# Side-chain replacements in a minibinder against adenylyl-sulfate kinase

The target is adenylyl-sulfate kinase from Alphaproteobacteria, an enzyme of sulfate assimilation. The binder is a helical miniprotein of 64 residues.

Target sequence: MKKPCEQLLLISGPVGVGKTSVAGAVSSLLQEENVPHTFIDLDALTYTYPRIETDPFNSSLALEILTAMWANCRKRGSKNLVIARVIEKRSDAEAIADAVNIYNPVLCRLTASASTLKERIRMRKAGSNISWQENRSIQLSTAMEKSKIEDFCISTQDRSITDIVMEINQFMTWSR

Starting binder: MTDEEVAEEAARQFREMFRAFPDPGDSGLGARYETVLAQLGEENADVIAKAILAAYDEMMEEQQ

In silico complex, binder last:
């Protein structure tokens, strides 16, 4: 019997859409179903000081760390990778897939209305960047709707996180 | 400075940073905003954000 290929799910969308919450809830569902997996918020891998001139935003560093993390998680029996990340270009999704050597990443875009995005941003325990986050969220929402690089998109508007996760799960064939 | 002057300077600084390091990713774009905000003042936050994002969209479209 052939071993199924490892699966990569990328959860993208504008700032405030709930990428990390939805990815975490997918992880909780997989845990309940005893599906071996790893959940990573890729943005959390960029918080290293000092910055250097050749990688001032730690983008290359984040991928190097991801490669090492996944290698270790695979040794522990993980077979599926769920990543939360703003992804604006298909080449960014391919770079992540290359870093973890997983063929055919599945890219999901989460959506919500502009007013919902602004409301969610304002309700966070946010620092000094609310004006930036609101403007960036609307700009991202518009740009992603125009480019449509995702494999599928799922509205988070007026839906429970359980319903959203169950819909995402229908697009996946997890490795067991 | 007027809103127009702030917007022009924010866009100018952003374009210079973008040419030096294209493709900043989401966190890099935010870091560039914070750099400009520190120089031009927090009272200009909305004007700066809009100017940077307009310049970013323009430069990304030029790469197509």
């Amino acid at each position: 019997m052939k071993k199924p290929c490892e699966q990569l799910l990328l959860i993208s969308g504008p700032v405030g859409v709930g990428k990390t919450s939805v990815a975490g809830a997918v992880s909780s569902l997989l845990q309940e179903e005893n599906v071996p997996h790893t959940f990573i918020d890729l943005d959390a891998l960029t918080y290293t000081y000092p910055r250097i001139e050749t990688d001032p935003f730690n983008s290359s560093l984040a991928l190097e760390i991801l490669t090492a993390m996944w290698a270790n998680c695979r040794k522990r029996g993980s077979k599926n990778l769920v990543i939360a990340r703003v992804i604006e270009k298909r080449s960014d999704a391919e770079a992540i897939a290359d870093a973890v050597n997983i063929y055919n990443p599945v890219l999901c875009r989460l959506t919500a209305s502009a007013s919902t995005l602004k409301e969610r941003i304002r309700m966070r325990k946010a620092g000094s960047n609310i004006s930036w986050q609101e403007n960036r969220s609307i700009q991202l929402s518009t740009a992603m709707e125009k480019s449509k690089i995702e494999d599928f998109c799922i509205s988070t508007q007026d839906r429970s996180i359980t319903d959203i996760v169950m819909e995402i799960n229908q697009f996946m064939t997890w490795s067991r | 400075m007027t809103d127009e002057e702030v917007a022009e300077e924010a866009a100018r600084q952003f374009r210079e940073m973008f040419r030096a390091f294209p493709d900043p990713g989401d966190s890099g774009l935010g870091a560039r905003y914070e750099t400009v905000l520190a120089q031009l003042g927090e009272e200009n936050a909305d004007v700066i954000a809009k100017a940077i994002l307009a310049a970013y969209d323009e430069m990304m479209e030029e790469q197509q």

The site on the target combines helical residues (S131, W132, N135, R136, Q139, K146) with loop residues (P56, F57, E88, K89, N129). All structures and effects described here are model predictions, untested in the lab. Each step modifies the current lead, meaning the best design so far, and is compared with it.

## Step 1: D46->S

Computed binding goes down with D46->S. In binder helix 3, D46 hydrogen-bonds to target S131 and N135, whereas the serine variant has no reliable docked structure. Serine may be too short to serve the same partners, and aspartate stays.

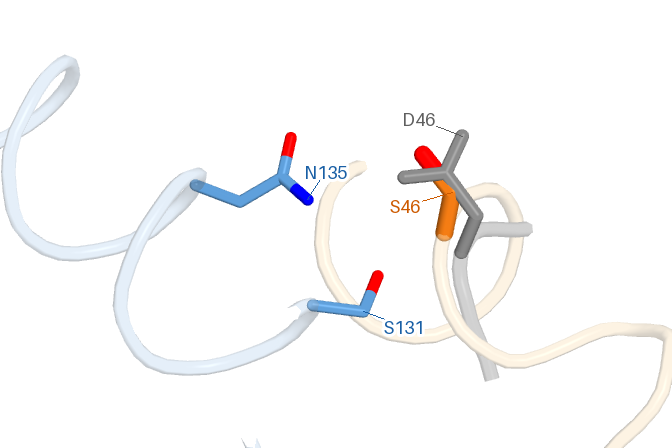
D46->S beside target S131 and N135, with the old side chain in gray, the new one in orange and target residues in blue. Only one of the repeated predictions is pictured each time, with dashes for its possible hydrogen bonds; a bond that most other predictions lack is treated as absent in the text.

## Step 2: D46->Q/K50->I

This pair is predicted to be neutral and is not kept. Q46 holds the hydrogen bond to target N135 but loses the one to S131, while I50 only grazes N135, which the lysine packs against. N135 may be the more important partner for position 46, although the second replacement blurs the comparison.

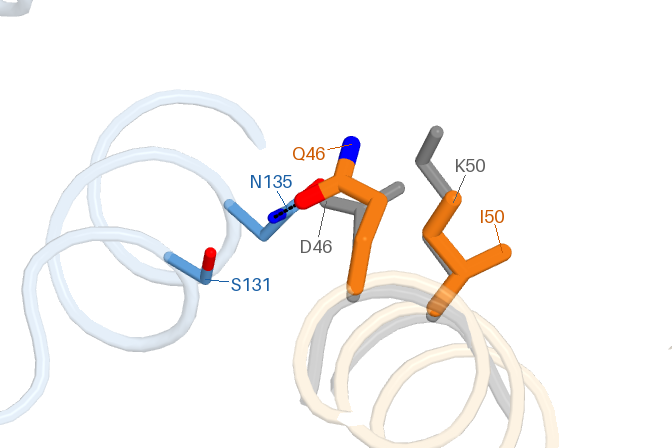
D46->Q/K50->I with target S131 and N135.

## Step 3: R32->M/Y33->V

The double variant ranks lower, so the starting design remains the lead. In binder helix 2, R32 rests on target F57 and Y33 on target W132. With both replaced, the binder cannot be placed confidently. Valine offers far less surface than a tyrosine ring, but this step cannot separate the two effects.

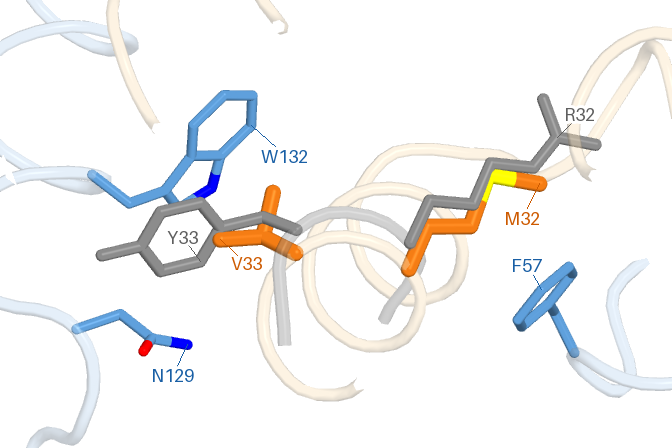
R32->M/Y33->V near target F57, N129 and W132.

## Step 4: G30->W/Y33->I

Predicted affinity is much lower for G30->W/Y33->I, which is dropped. Binder G30 lies at the edge of target W132, next to the packed ring of Y33, and the variant's binding mode is uncertain. Losing that ring is common to this step and the last, though the bulky new tryptophan could also be responsible.

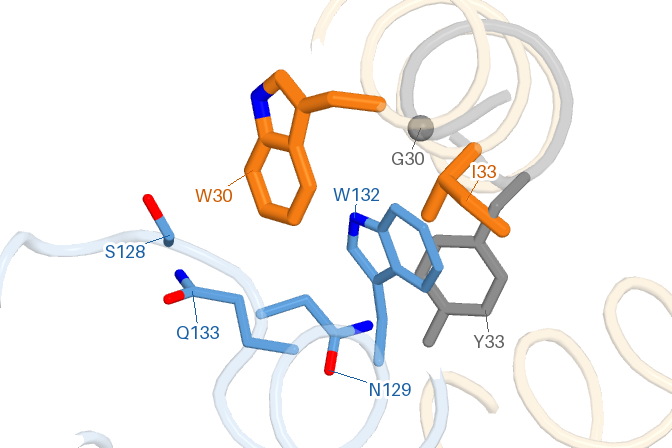
G30->W/Y33->I among target S128, N129, W132 and Q133.

## Step 5: D23->Y

D23->Y is predicted to be strongly deleterious. This binder loop residue forms a salt bridge with target K89, and the tyrosine variant yields no trustworthy complex. Trading a compact negative charge for a large neutral ring plausibly removes an anchor, so D23 is retained.

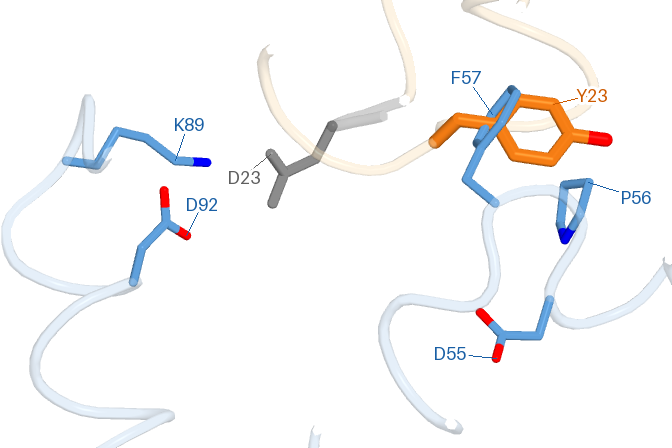
D23->Y laid onto the earlier design's pose, near target P56, F57, K89 and D92.

## Step 6: F21->H/A49->S

Computed binding goes up, and F21->H/A49->S becomes the current lead. In the binder loop, F21 packs against target E53 and P56, while H21 keeps only P56. In helix 3, A49 touches target W132 and N135, and serine preserves the W132 packing while hydrogen-bonding to N135. A small hydroxyl pairing with that amide is an attractive explanation, but neither replacement is tested alone.

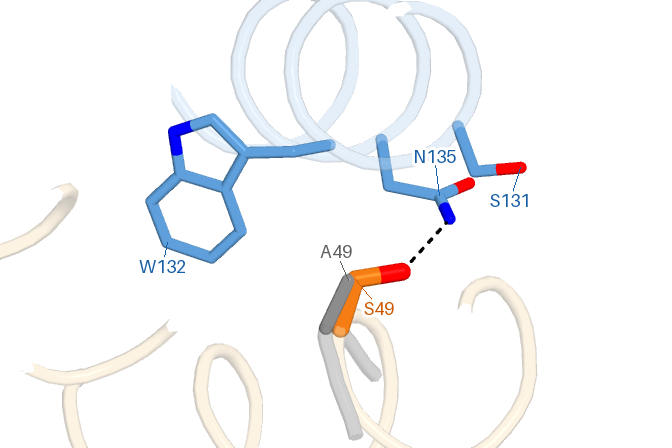
A49->S with target S131, W132 and N135.

## Step 7: S49->N

With S49->N the design ranks far lower, and serine stays. Its packing on target W132 and hydrogen bond to N135 give way to an unreliable pose. Asparagine can hydrogen-bond too, so size is the likelier problem in a space that accepts alanine and serine.

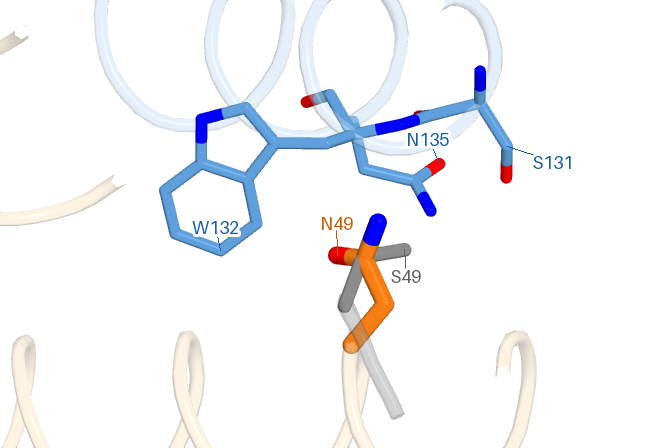
S49->N against target S131, W132 and N135.

## Step 8: D26->E

Predicted affinity is essentially unchanged by D26->E. Either acid in binder helix 2 forms a salt bridge with target R136, but the longer glutamate also approaches the like-charged target E88. The extra reach brings no apparent benefit, and the lead keeps D26.

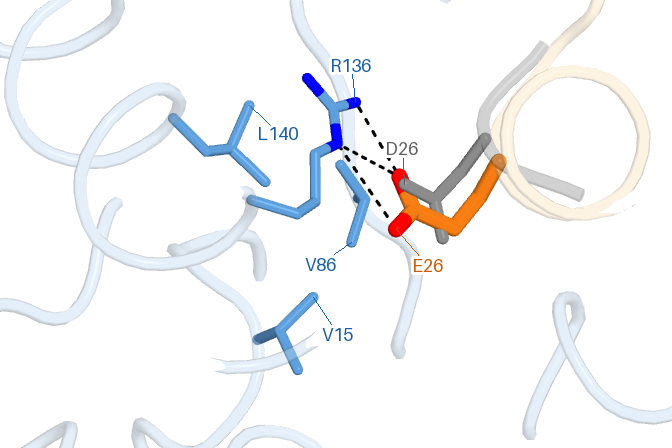
D26->E near target V15, V86, R136 and L140.

## Step 9: D46->S

Repeated on the current lead, D46->S again ranks lower and is discarded. Here the aspartate hydrogen-bonds to target N135, while serine hardly reaches either N135 or S131. Together with the glutamine variant, this suggests that position 46 needs a polar group long enough to meet N135.

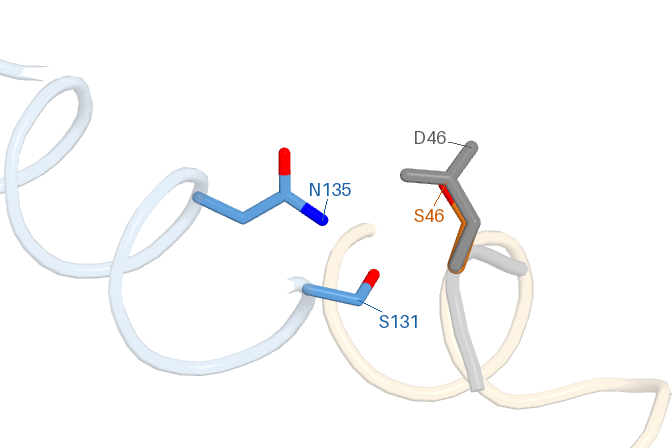
D46->S in the current lead, beside target S131 and N135.

## Step 10: L29->F

Computed binding goes down sharply with L29->F, so leucine is kept. From binder helix 2, L29 packs against both W132 and R136 of the target. No convincing docked structure emerges with phenylalanine, whose rigid ring may not fit the same space.

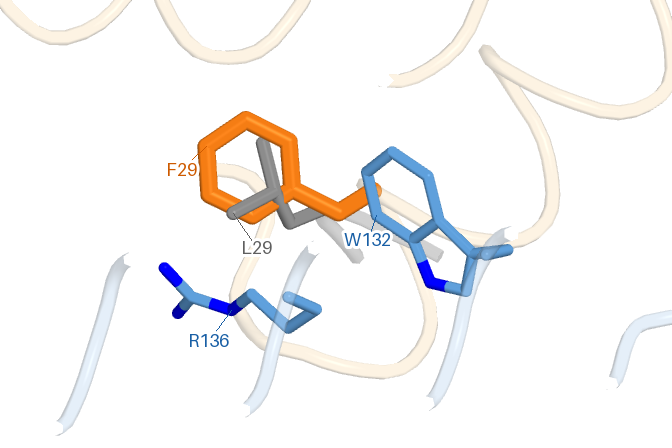
L29->F next to target W132 and R136.

## Step 11: Y56->L

The replacement Y56->L is predicted to be deleterious and is not adopted. Y56, in binder helix 3, hydrogen-bonds to target E88, whereas leucine makes no consistent contact. Tyrosine's length and terminal hydroxyl probably both help it engage the carboxylate.

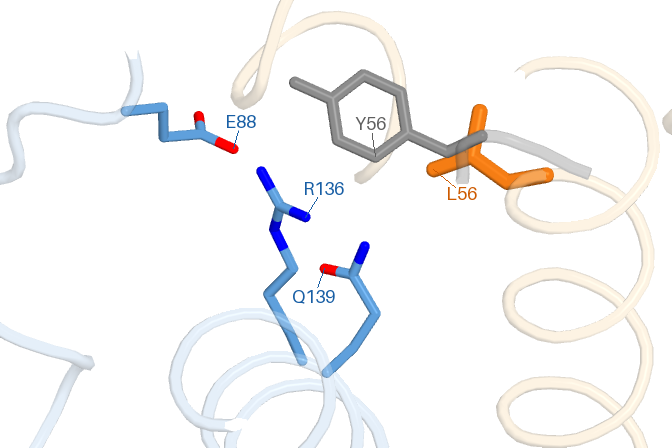
Y56->L with target E88, R136 and Q139.

## Step 12: E61->D

E61->D ranks level with the current lead, which stands. Shortening this helix 3 acid removes its salt bridge to target K146, while binder A31 gains packing on target F57. Either the bridge contributes little or the new contact offsets its loss.

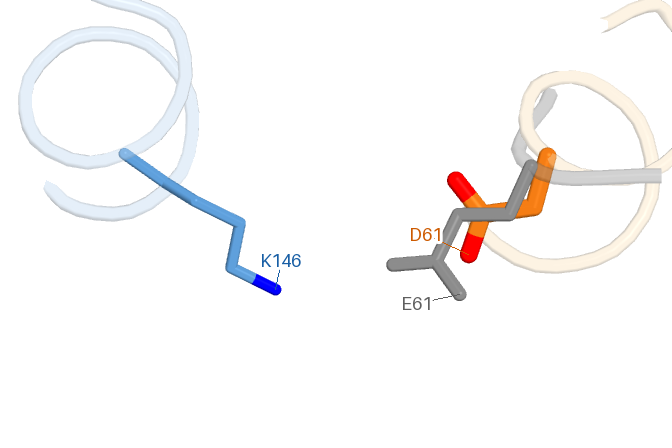
E61->D opposite target K146.

## Step 13: G30->K

Predicted affinity is higher with G30->K, and it is carried forward. Where glycine scarcely meets target W132, lysine packs against it, although binder I52 loses its own packing there. The flexible methylene chain probably covers the indole well, and lysine also favors a helix more than glycine does.

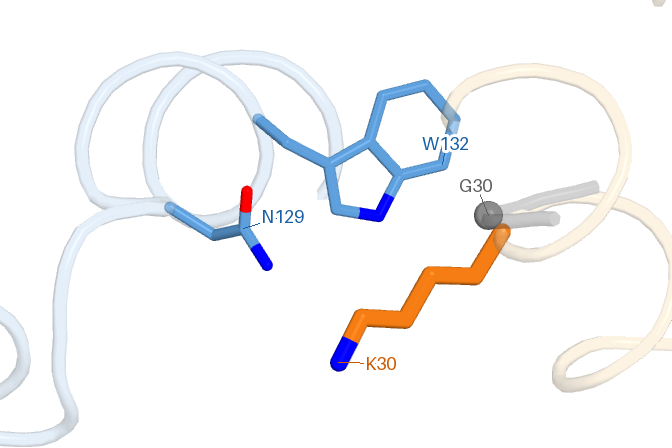
G30->K beside target N129 and W132.

## Step 14: R32->M

On its own, R32->M sends computed binding up substantially and joins the lead. Both side chains pack on target F57, so the contacts alone do not explain the gain. Methionine may suit the phenyl ring by supplying flexible nonpolar surface with no charge to desolvate. This points toward Y33->V as the trouble in step 3, though the background has since changed.

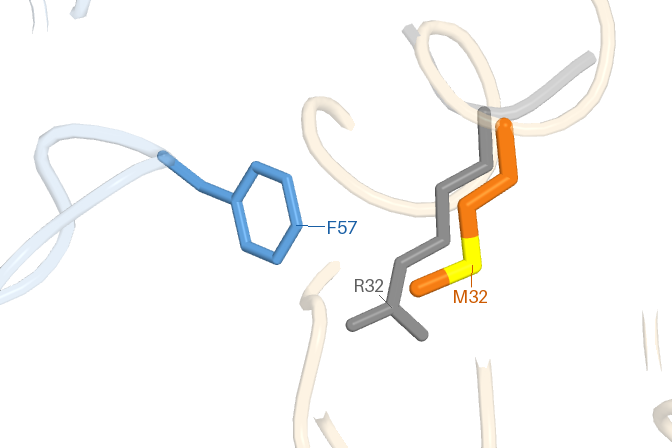
R32->M against target F57.

## Step 15: L29->I

The effect of L29->I is predicted to be neutral, and leucine remains. Isoleucine keeps the packing on target W132 but not that on R136. Set beside the phenylalanine result, this suggests that a medium-sized aliphatic group against W132 is what matters.

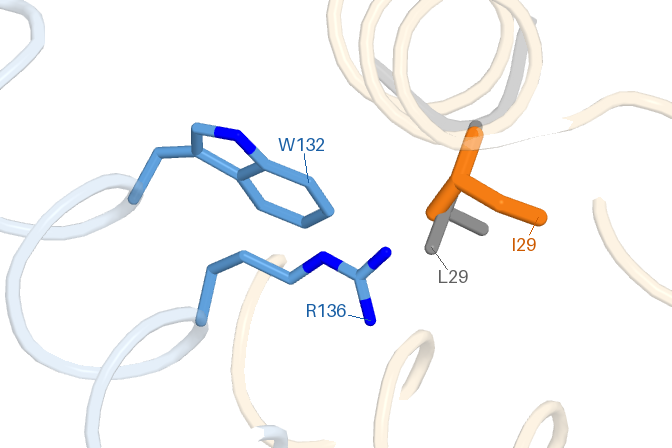
L29->I with target W132 and R136.

## Step 16: A45->F/D57->Q

This combination ranks much lower and is set aside. In binder helix 3, A45 only brushes target S131, while F45 packs on S128 and S131. D57 packs against and hydrogen-bonds to target Q139, but Q57 is left with a glancing contact. Elsewhere, binder D46 regains its hydrogen bond to S131, and binder S27 loses one to the backbone of target F57. The lost bonds may outweigh the added packing, but neither replacement can be singled out.

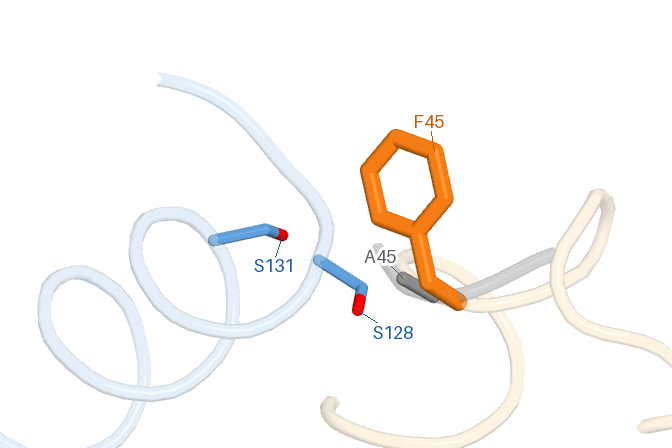
A45->F beside target S128 and S131.

## Step 17: I52->G

Computed binding holds steady with I52->G, and the lead is unchanged. By now this helix 3 isoleucine is only marginally in touch with target W132, and glycine makes no stable contact. There seems to be little interface left to lose here.

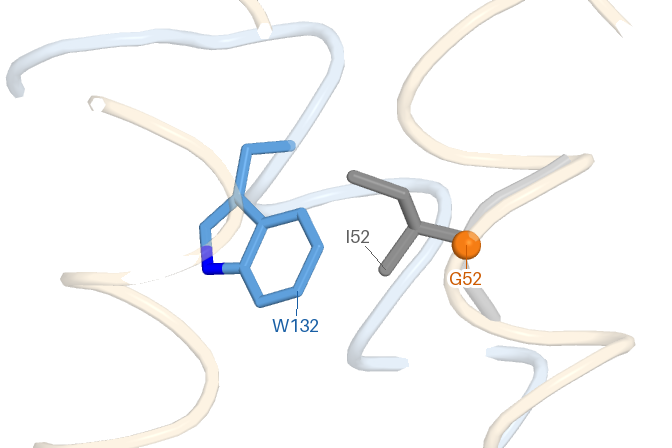
I52->G near target W132.

## The resulting design

The best design carries F21->H/G30->K/R32->M/A49->S. It ranks far higher than the start, and its interface is predicted with confidence.

Final binder: MTDEEVAEEAARQFREMFRAHPDPGDSGLKAMYETVLAQLGEENADVISKAILAAYDEMMEEQQ

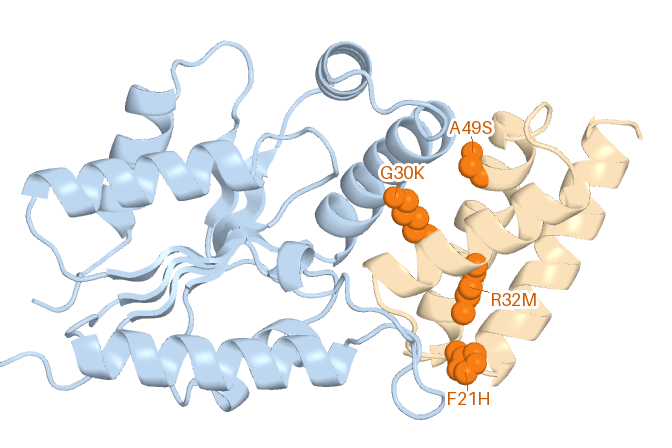
The final complex, with the target in pale blue, the binder in pale orange and side chains that differ from the start as orange spheres.

## What this target wants from a binder

The predictions favor close packing around two target aromatics. W132 is covered by a medium aliphatic residue at binder position 29, lysine at 30, tyrosine at 33 and a small residue at 49, along with the untested L53. F57 meets binder H21, P24 and M32, and methionine at 32 is clearly preferred to arginine.

Around these, the models favor well-matched polar partners: aspartate at 23 for target K89, either acid at 26 for R136, tyrosine at 56 for E88, and a group at 46 that reaches N135. Binder S49 also bonds to N135 and D57 to Q139, though their individual contributions are unresolved. Positions 52 and 61 appear more forgiving.

The replacements to avoid, by these predictions, are aromatics at 23 or 29, asparagine at 49, serine at 46 and leucine at 56. Swapping Y33 for a beta-branched residue and combining A45->F with D57->Q also look unfavorable, on evidence from paired replacements only.